# Recognising the glycine cleavage system H protein

A tyrosine stands on a strand of the glycine cleavage system H protein, offering both an aromatic face and a hydroxyl group. Around it lie further strands, loops and helices, which together form the site addressed here by a helical minibinder of 94 residues.

Target sequence: MPSELYVSREVKVFLGGKTAPSELLDYLYPRLAEIDKEAAEQMQGEFSGCVFSIADLSAQAFANVYGWILEAAEKSEWIKPYKADLKTALEADPRFKPV

Starting binder: MKKLRKKIKKLFKKFIKKVKKIIKENGLEDDEDFKEFLGLVYAYAKKVLKKAAKAKSDKKLEKLQKRVIEFQAILLDFLNSMIEDYKEEKKKNQ

This is the structural model for those sequences.
Amino acid sequence: MPSELYVSREVKVFLGGKTAPSELLDYLYPRLAEIDKEAAEQMQGEFSGCVFSIADLSAQAFANVYGWILEAAEKSEWIKPYKADLKTALEADPRFKPV
Amino acid sequence: MKKLRKKIKKLFKKFIKKVKKIIKENGLEDDEDFKEFLGLVYAYAKKVLKKAAKAKSDKKLEKLQKRVIEFQAILLDFLNSMIEDYKEEKKKNQ
């Protein structure tokens, strides 16, 4: 069964099998919980092993999650193959601020 | 709060019916990936209903309801993508 990260309702990124999204959640949850516990709990509660979403993140939370996703993609051989697609999808999002 | 908890429960009852109907209409109820997807929908519903039972304000329940509606839309998009992938895979095998 394929795995997808939904950046928004219309924009999703394929993550292969279940290992990449599990490792990504494990990286994101503790970091997001320090700045927005409600958003972290929401993301974890919606996680189904192969589908989860960051569509509901505030612009501030999104800015942090952007950096953490790219860090995780450099650190994990399971996420790394999807780094370019993740970067493209995240940088296209209206919440992304390139400055 | 009792009315909002009932609304959330009804949202999942209707959503599960819709998912089952879509799977059946495509002849996929015996497919292992679609069985697994339906299992994920039940697991999500269980988590949300547990959270709804613990919520202590209407504001928290209203937020939860809104997020359920949004994530159900995401789950439907995911289901439709799975169906399209299945159909495309079948075309390649003809």

All structures and binding effects here are model predictions, and experiments might show something different.

The binder's second helix initially lies along the target's Met1, Lys18 and the stretch from Gly45 to Ser48. Its third helix runs from the target's Glu38 and Gln42, across Val51 and Ser53, to the tyrosine, Tyr6. Each variant carries mutations made in the incumbent, the best binder so far, and is compared with it.

## The third helix and the target's strands

Due to Y44H+E70P+I74L, the predicted interaction is undermined. On the second helix, His44 meets the target's Ser48, whereas Tyr44 lay against Glu46. On the third, Pro70 only grazes the target's Asp56, and Leu74 keeps the isoleucine's contact with Tyr6, though the binder's Asp77 loses its hydrogen bond to that tyrosine. Proline may distort the helix, but its effect cannot be separated from the others.

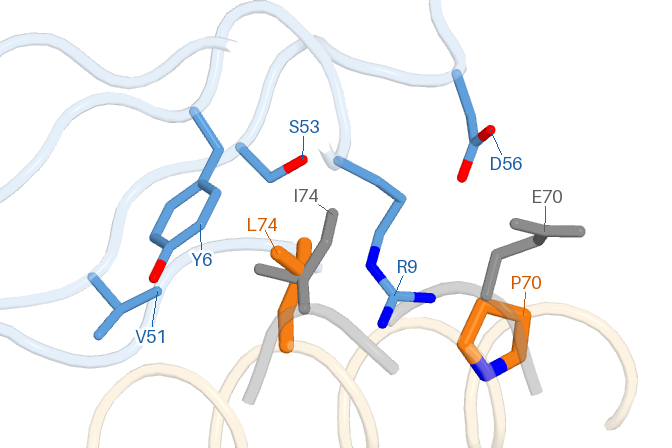
I74L and E70P near the target's Tyr6, Arg9 and Asp56, with old side chains gray, new ones orange and target residues blue. The close-ups each come from a single predicted structure, whose polar contacts are dashed; the text follows the consensus of the predictions, so the two can differ.

According to the prediction, F71L makes the binder much worse at holding the target. Phe71, on the third helix, spans the target's Glu46, Val51 and Ser53, while leucine retains only Glu46. Hydrophobicity alone seems insufficient: the reach and flat face of the ring probably matter.

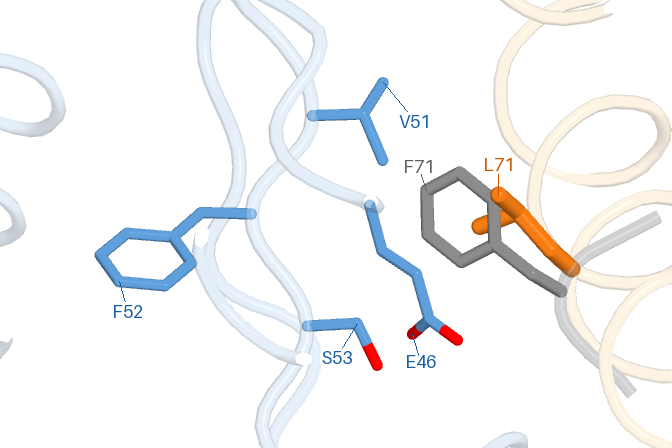
F71L beside the target's Glu46, Val51 and Ser53.

The binder with F37K+F78W is a far weaker predicted hit than the incumbent, with no reliable placement on the target. Phe37 of the second helix only brushed the target's Met1, but Phe78 of the third covered Pro2, Glu4, Tyr6 and Val51. Tryptophan may crowd that space, or lysine may disturb the binder's own packing.

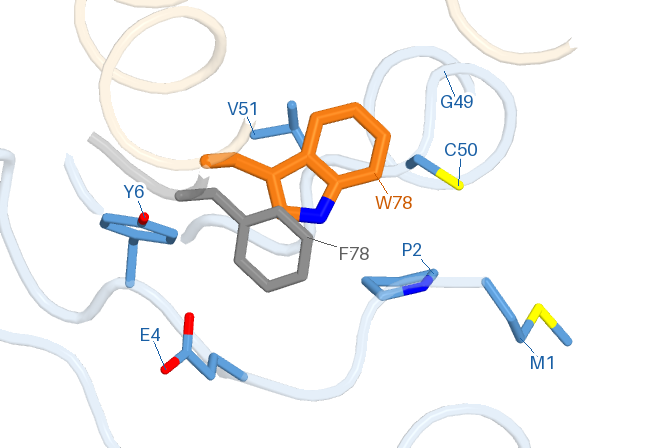
F78W among the target's Pro2, Glu4, Tyr6 and Val51.

Due to Q65I+I74P+Q94N, the modelled interaction is severely undermined, and the complex has no dependable geometry. The binder's Gln65 and terminal Gln94 had no lasting contacts, whereas Ile74 rested on the target's Tyr6. Proline lacks the amide hydrogen a helix needs, making it the likeliest cause.

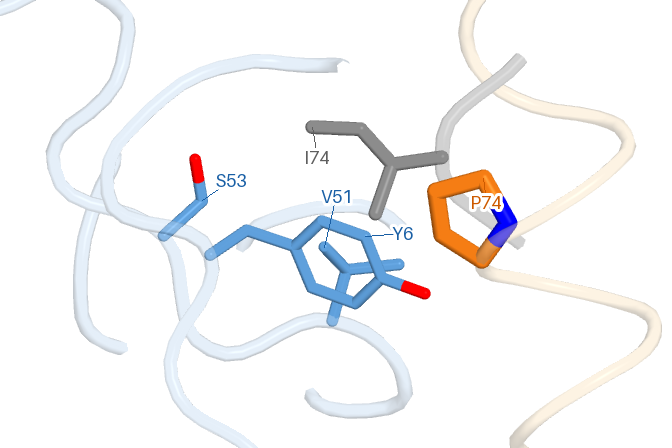
I74P near the target's Tyr6, Val51 and Ser53.

By prediction, K51R+K63R+F71Q leaves the binder much worse at holding the target, and its position is uncertain. The arginines preserve charge, both at the binder's previously idle position 51 and at 63, which paired with the target's Glu38. Glutamine replaces the ring over the target's Val51 with a polar chain, and F71L suggests that losing this ring could be damage enough.

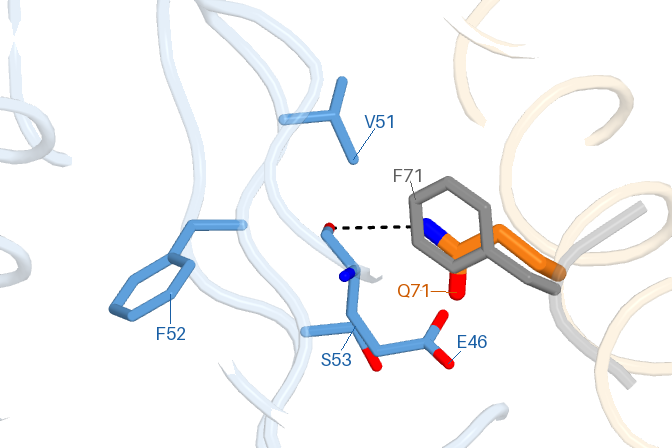
F71Q facing the target's Glu46, Val51 and Ser53.

With Y44F+F78A, the binder is a much weaker computed hit than the incumbent. Phe44 lacks the tyrosine's hydroxyl and its contact with the target's Glu46. Ala78 scarcely reaches the target's Tyr6 and Val51 and gives up Pro2 and Glu4, probably leaving a gap. The starting design remains the incumbent.

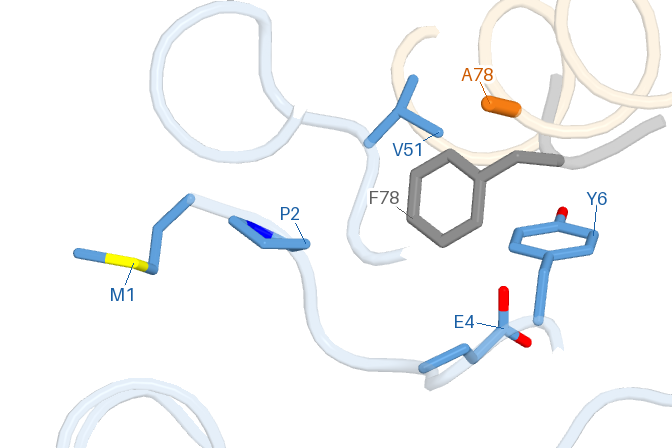
F78A beside the target's Pro2, Glu4, Tyr6 and Val51.

## The target's amino terminus and charged rim

Due to F37V, the predicted interaction is reinforced. Valine packs against the target's Met1, which phenylalanine merely skimmed, and the binder's Met82 gains contact with Pro2. The smaller side chain plausibly lets the target's amino terminus settle closer. F37V is carried forward.

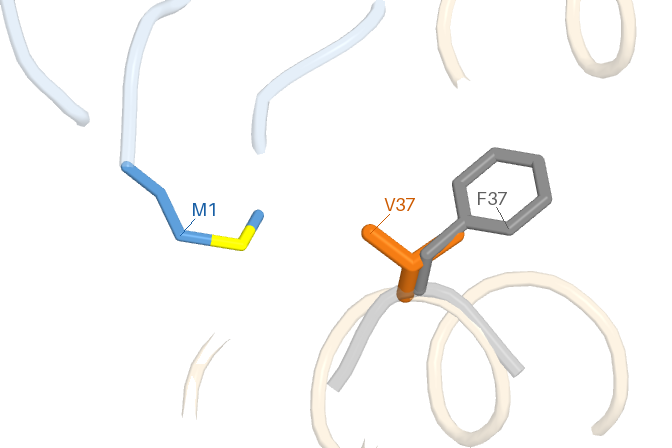
F37V next to the target's Met1.

According to the prediction, E70G+S81A makes the binder far worse at holding the target, and no trustworthy complex emerges. Glycine removes the binder's Glu70 from an awkward spot near the target's equally negative Asp56, but it also tends to loosen helices. Alanine cannot make the hydrogen bond from the binder's Ser81 to the target's Lys12. Either cost might outweigh the relief of repulsion.

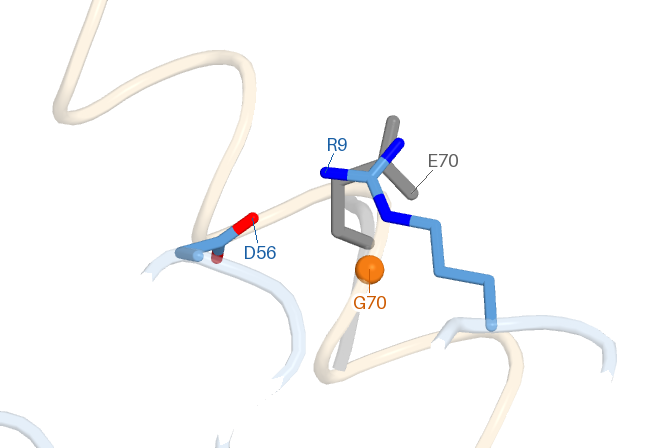
E70G near the target's Arg9 and Asp56.

The binder with E70N alone is a far weaker predicted hit than the incumbent. Asparagine removes the same repulsion but makes only glancing contact with the target's Arg9 and Asp56, while the binder's Ile74 newly meets Arg9. These contacts do not explain so large a loss.

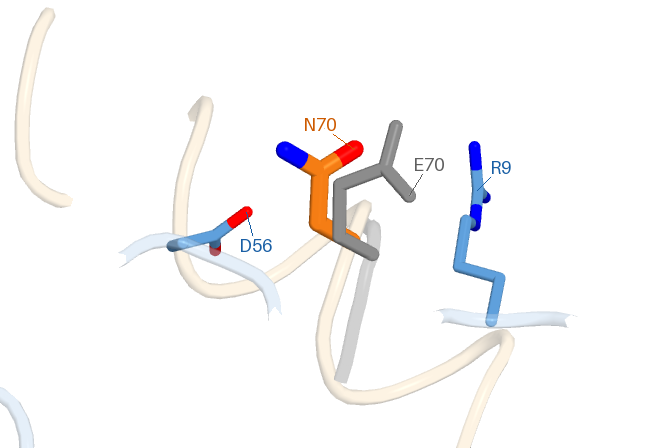
E70N with the target's Arg9 and Asp56.

Due to L28A+F78H+Y86F, the computed interaction is badly undermined, leaving no credible binding arrangement. The binder's Leu28, in a loop, and Tyr86, on the third helix, had no persistent target contacts. Phe78 lay among the target's Met1, Pro2, Glu4, Cys50 and Val51. Histidine is more polar, but the other mutations could equally harm the binder's fold.

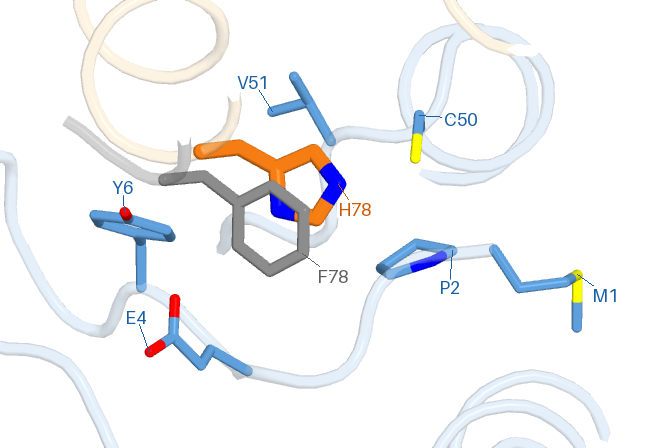
F78H among the target's Pro2, Glu4, Tyr6 and Val51.

## The second helix and the target's Lys18

In the prediction, E36R makes the binder much worse at holding the target, with no settled placement. The binder's Glu36 touched the target's Met1 and formed a salt bridge with Lys18. Arginine presumably turns that attraction into repulsion.

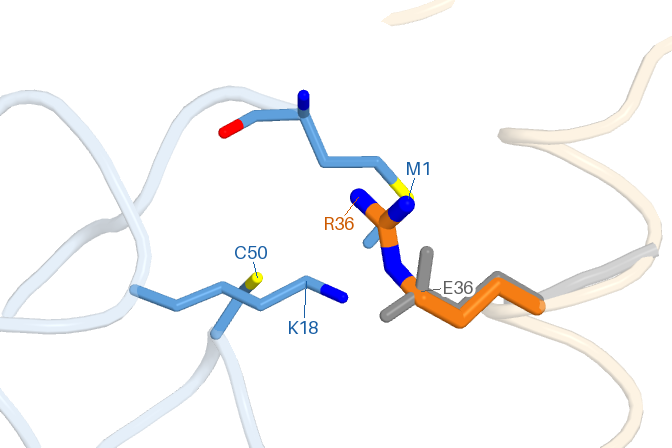
E36R, overlaid on the earlier design's pose, near the target's Met1 and Lys18.

With L40P+K47L+S81G, the binder is a far weaker modelled hit than the incumbent and cannot be placed with confidence. Its Leu40 lay against the target's Ser48, its Lys47 hydrogen-bonded to the backbone of the target's Phe47, and its Ser81 bonded to Lys12. Both polar groups disappear, while proline and glycine may each destabilise a helix.

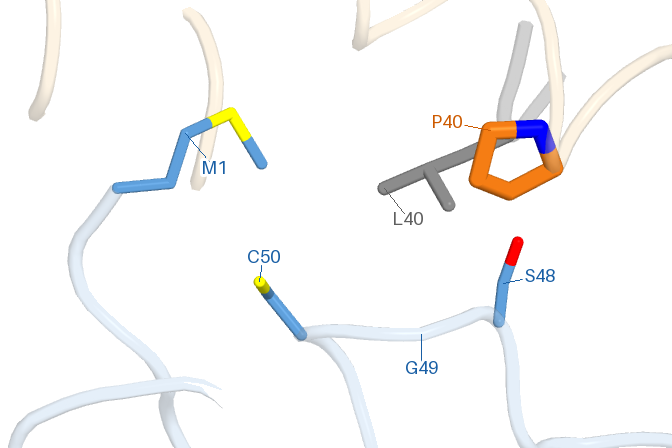
L40P, overlaid on the earlier design's pose, beside the target's Ser48, Gly49 and Cys50.

Due to L40D+K51R+E70N, the predicted interaction is reinforced. Asp40 keeps the leucine's contact with the target's Ser48, adding a main-chain hydrogen bond there and a salt bridge to Lys18. The binder's Arg51, like the lysine before it, only skirts the target's helix around Glu41. Asn70 now hydrogen-bonds to the target's Asp56, and the binder's Phe71 extends onto Phe47.

Since E70N alone fared poorly, its value apparently depends on its companions. The new charge pair is a plausible source of the gain, though no variant isolates it. All three mutations are carried forward.

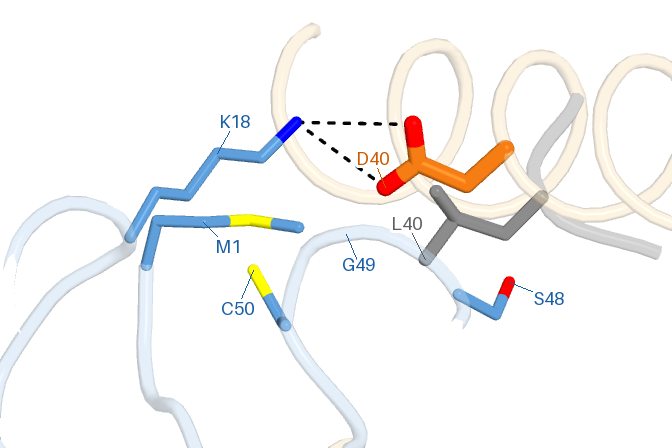
L40D with the target's Lys18, Ser48 and Gly49.

## The surface from Pro2 to Ser53 of the target

According to the prediction, V48A+F78H makes the binder better at holding the target. Neither valine nor alanine at the binder's position 48 has a lasting target contact. His78 keeps the ring's packing on the target's Glu4, Tyr6 and Val51 and hydrogen-bonds to the backbone of Pro2, although the Cys50 contact and a main-chain bond with Tyr6 go. Elsewhere, the binder's Lys63 bonds to the target's Gln42, while its Lys47 and Asp77 lose hydrogen bonds.

A compact polar ring seems suited to this partly polar surface. Yet F78H also appeared in an unsuccessful combination, and V48A may contribute indirectly. Both mutations join the incumbent.

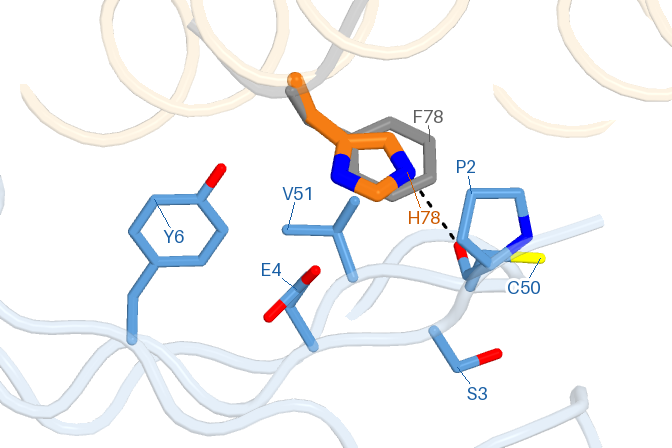
F78H against the target's Pro2, Glu4, Tyr6 and Val51.

The binder with D33E+R51F+I74V is a much weaker predicted hit than the incumbent, and its docking is unresolved. Glutamate lengthens a side chain that touched the target's Met1. Phenylalanine cannot reproduce the hydrogen bond that the incumbent's Arg51 makes to the backbone of the target's Glu41. Valine shortens the side chain lying on the target's Tyr6 and Arg9. Any of these could contribute.

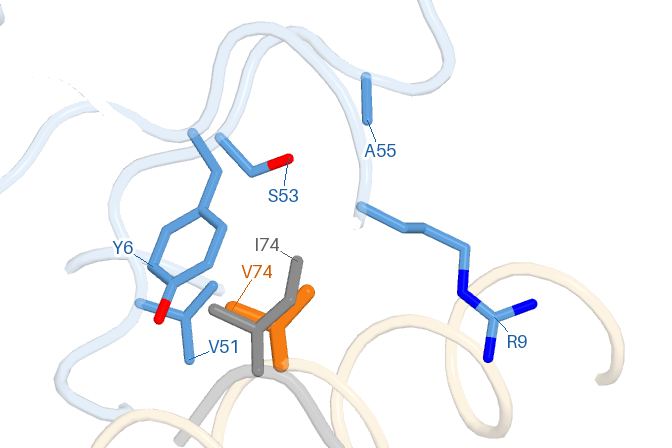
I74V near the target's Tyr6 and Arg9.

Due to R51Y+F71W, the modelled interaction is strongly undermined. The binder's Tyr51 hydrogen-bonds to the target's Glu38 instead of the Glu41 backbone. Trp71 keeps the target's Glu46 and Val51 and bonds to the Gly49 backbone, but loses Phe47, Ser48 and Ser53. The binder's Asp33 and Glu36 also leave the target's Met1. The larger ring may displace the helices, although the two mutations share the result.

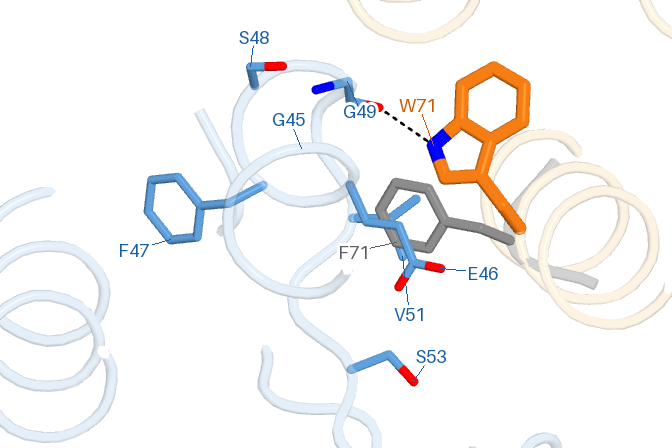
F71W among the target's Glu46, Gly49, Val51 and Ser53.

By prediction, E36K+L75F leaves the binder far worse at holding the target, without a convincing bound arrangement. Lysine faces the target's Lys18 with a like charge, echoing E36R. On the third helix, phenylalanine may also overfill the spot where Leu75 fitted against the target's Ser48 and Val51.

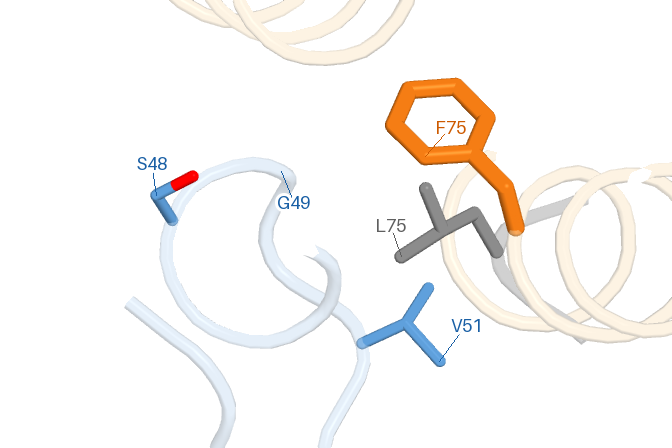
L75F beside the target's Ser48, Gly49 and Val51.

With I74V alone, the binder is a far weaker computed hit than the incumbent. Valine still touches the target's Tyr6 but no longer Arg9. The binder's Asp40 leaves the target's Gly49, and its Lys63 switches from Gln42 to Glu38. Isoleucine's extra carbon apparently helps to seat the helix, and losing it could account for much of the D33E+R51F+I74V result.

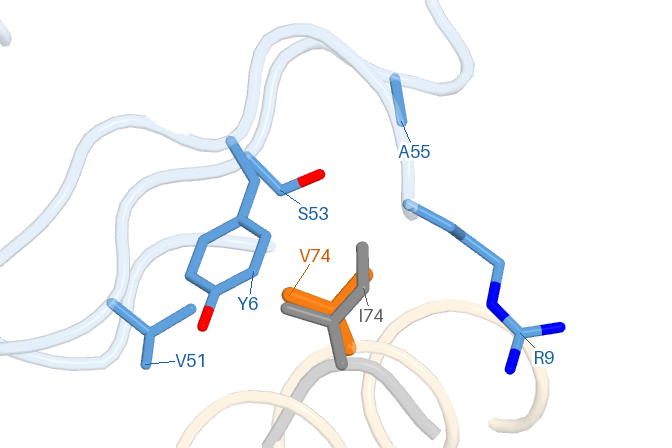
I74V facing the target's Tyr6, Arg9 and Val51.

Due to H78M, the predicted interaction is greatly undermined. Methionine touches the target's Cys50 and makes a main-chain bond with Tyr6, but loses histidine's bond to Pro2 and its packing on Glu4, Tyr6 and Val51. The binder shifts, and its Asp33 and Glu36 come away from the target's Met1. A flexible chain seems a poor substitute for a ring here.

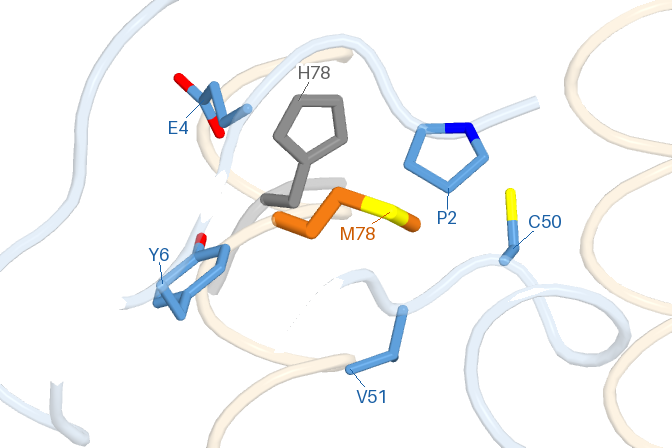
H78M among the target's Pro2, Glu4, Tyr6, Cys50 and Val51.

## What the site asks of a binder

The best design overall carries F37V+L40D+V48A+K51R+E70N+F78H. It is predicted to bind far better than the starting design, and its interface is modelled with confidence.

Final binder: MKKLRKKIKKLFKKFIKKVKKIIKENGLEDDEDFKEVLGDVYAYAKKALKRAAKAKSDKKLEKLQKRVINFQAILLDHLNSMIEDYKEEKKKNQ

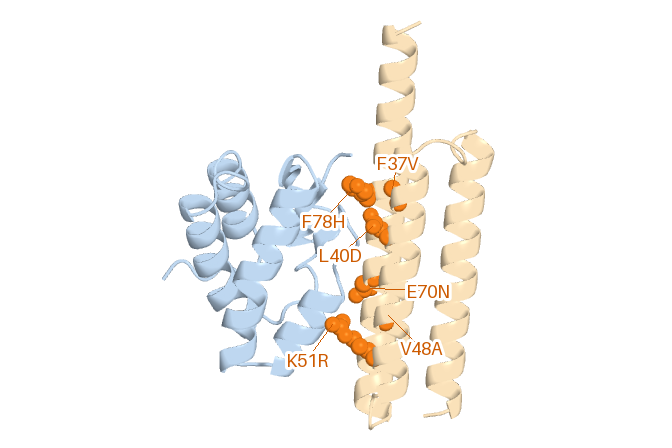
The whole final complex, with the target pale blue, the binder pale orange and side chains that differ from the start as orange spheres.

The predictions favor a closely fitted third helix. The binder's Phe71 spreads from the target's Glu46 to Ser53, its Ile74 rests on Tyr6 and Arg9, and its Leu75 meets Ser48 and Val51. Position 78 appears to need a compact ring, with histidine reaching the target's Pro2 backbone in the best design. Beside the target's Met1, valine is preferred to phenylalanine at binder position 37.

Around this core, the predictions favor complementary polar groups. The binder's Glu36 and Asp40 pair with the target's Lys18, its Arg67 with Glu46, and its Asp77 with Arg9. The binder's Arg51, Lys63 and Asn70 supply hydrogen bonds to the target's Glu41 backbone, Gln42 and Asp56 respectively, although Asn70 is favored only in combination with L40D+K51R.

The clearest things to avoid are positive charge at binder position 36, shrinking Phe71 or Ile74, and replacing the ring at 78 with a flexible chain. Variants with proline or glycine in the contacting helices, or larger rings at 71, 75 or 78, are also predicted to fare worse, though each carried other mutations too.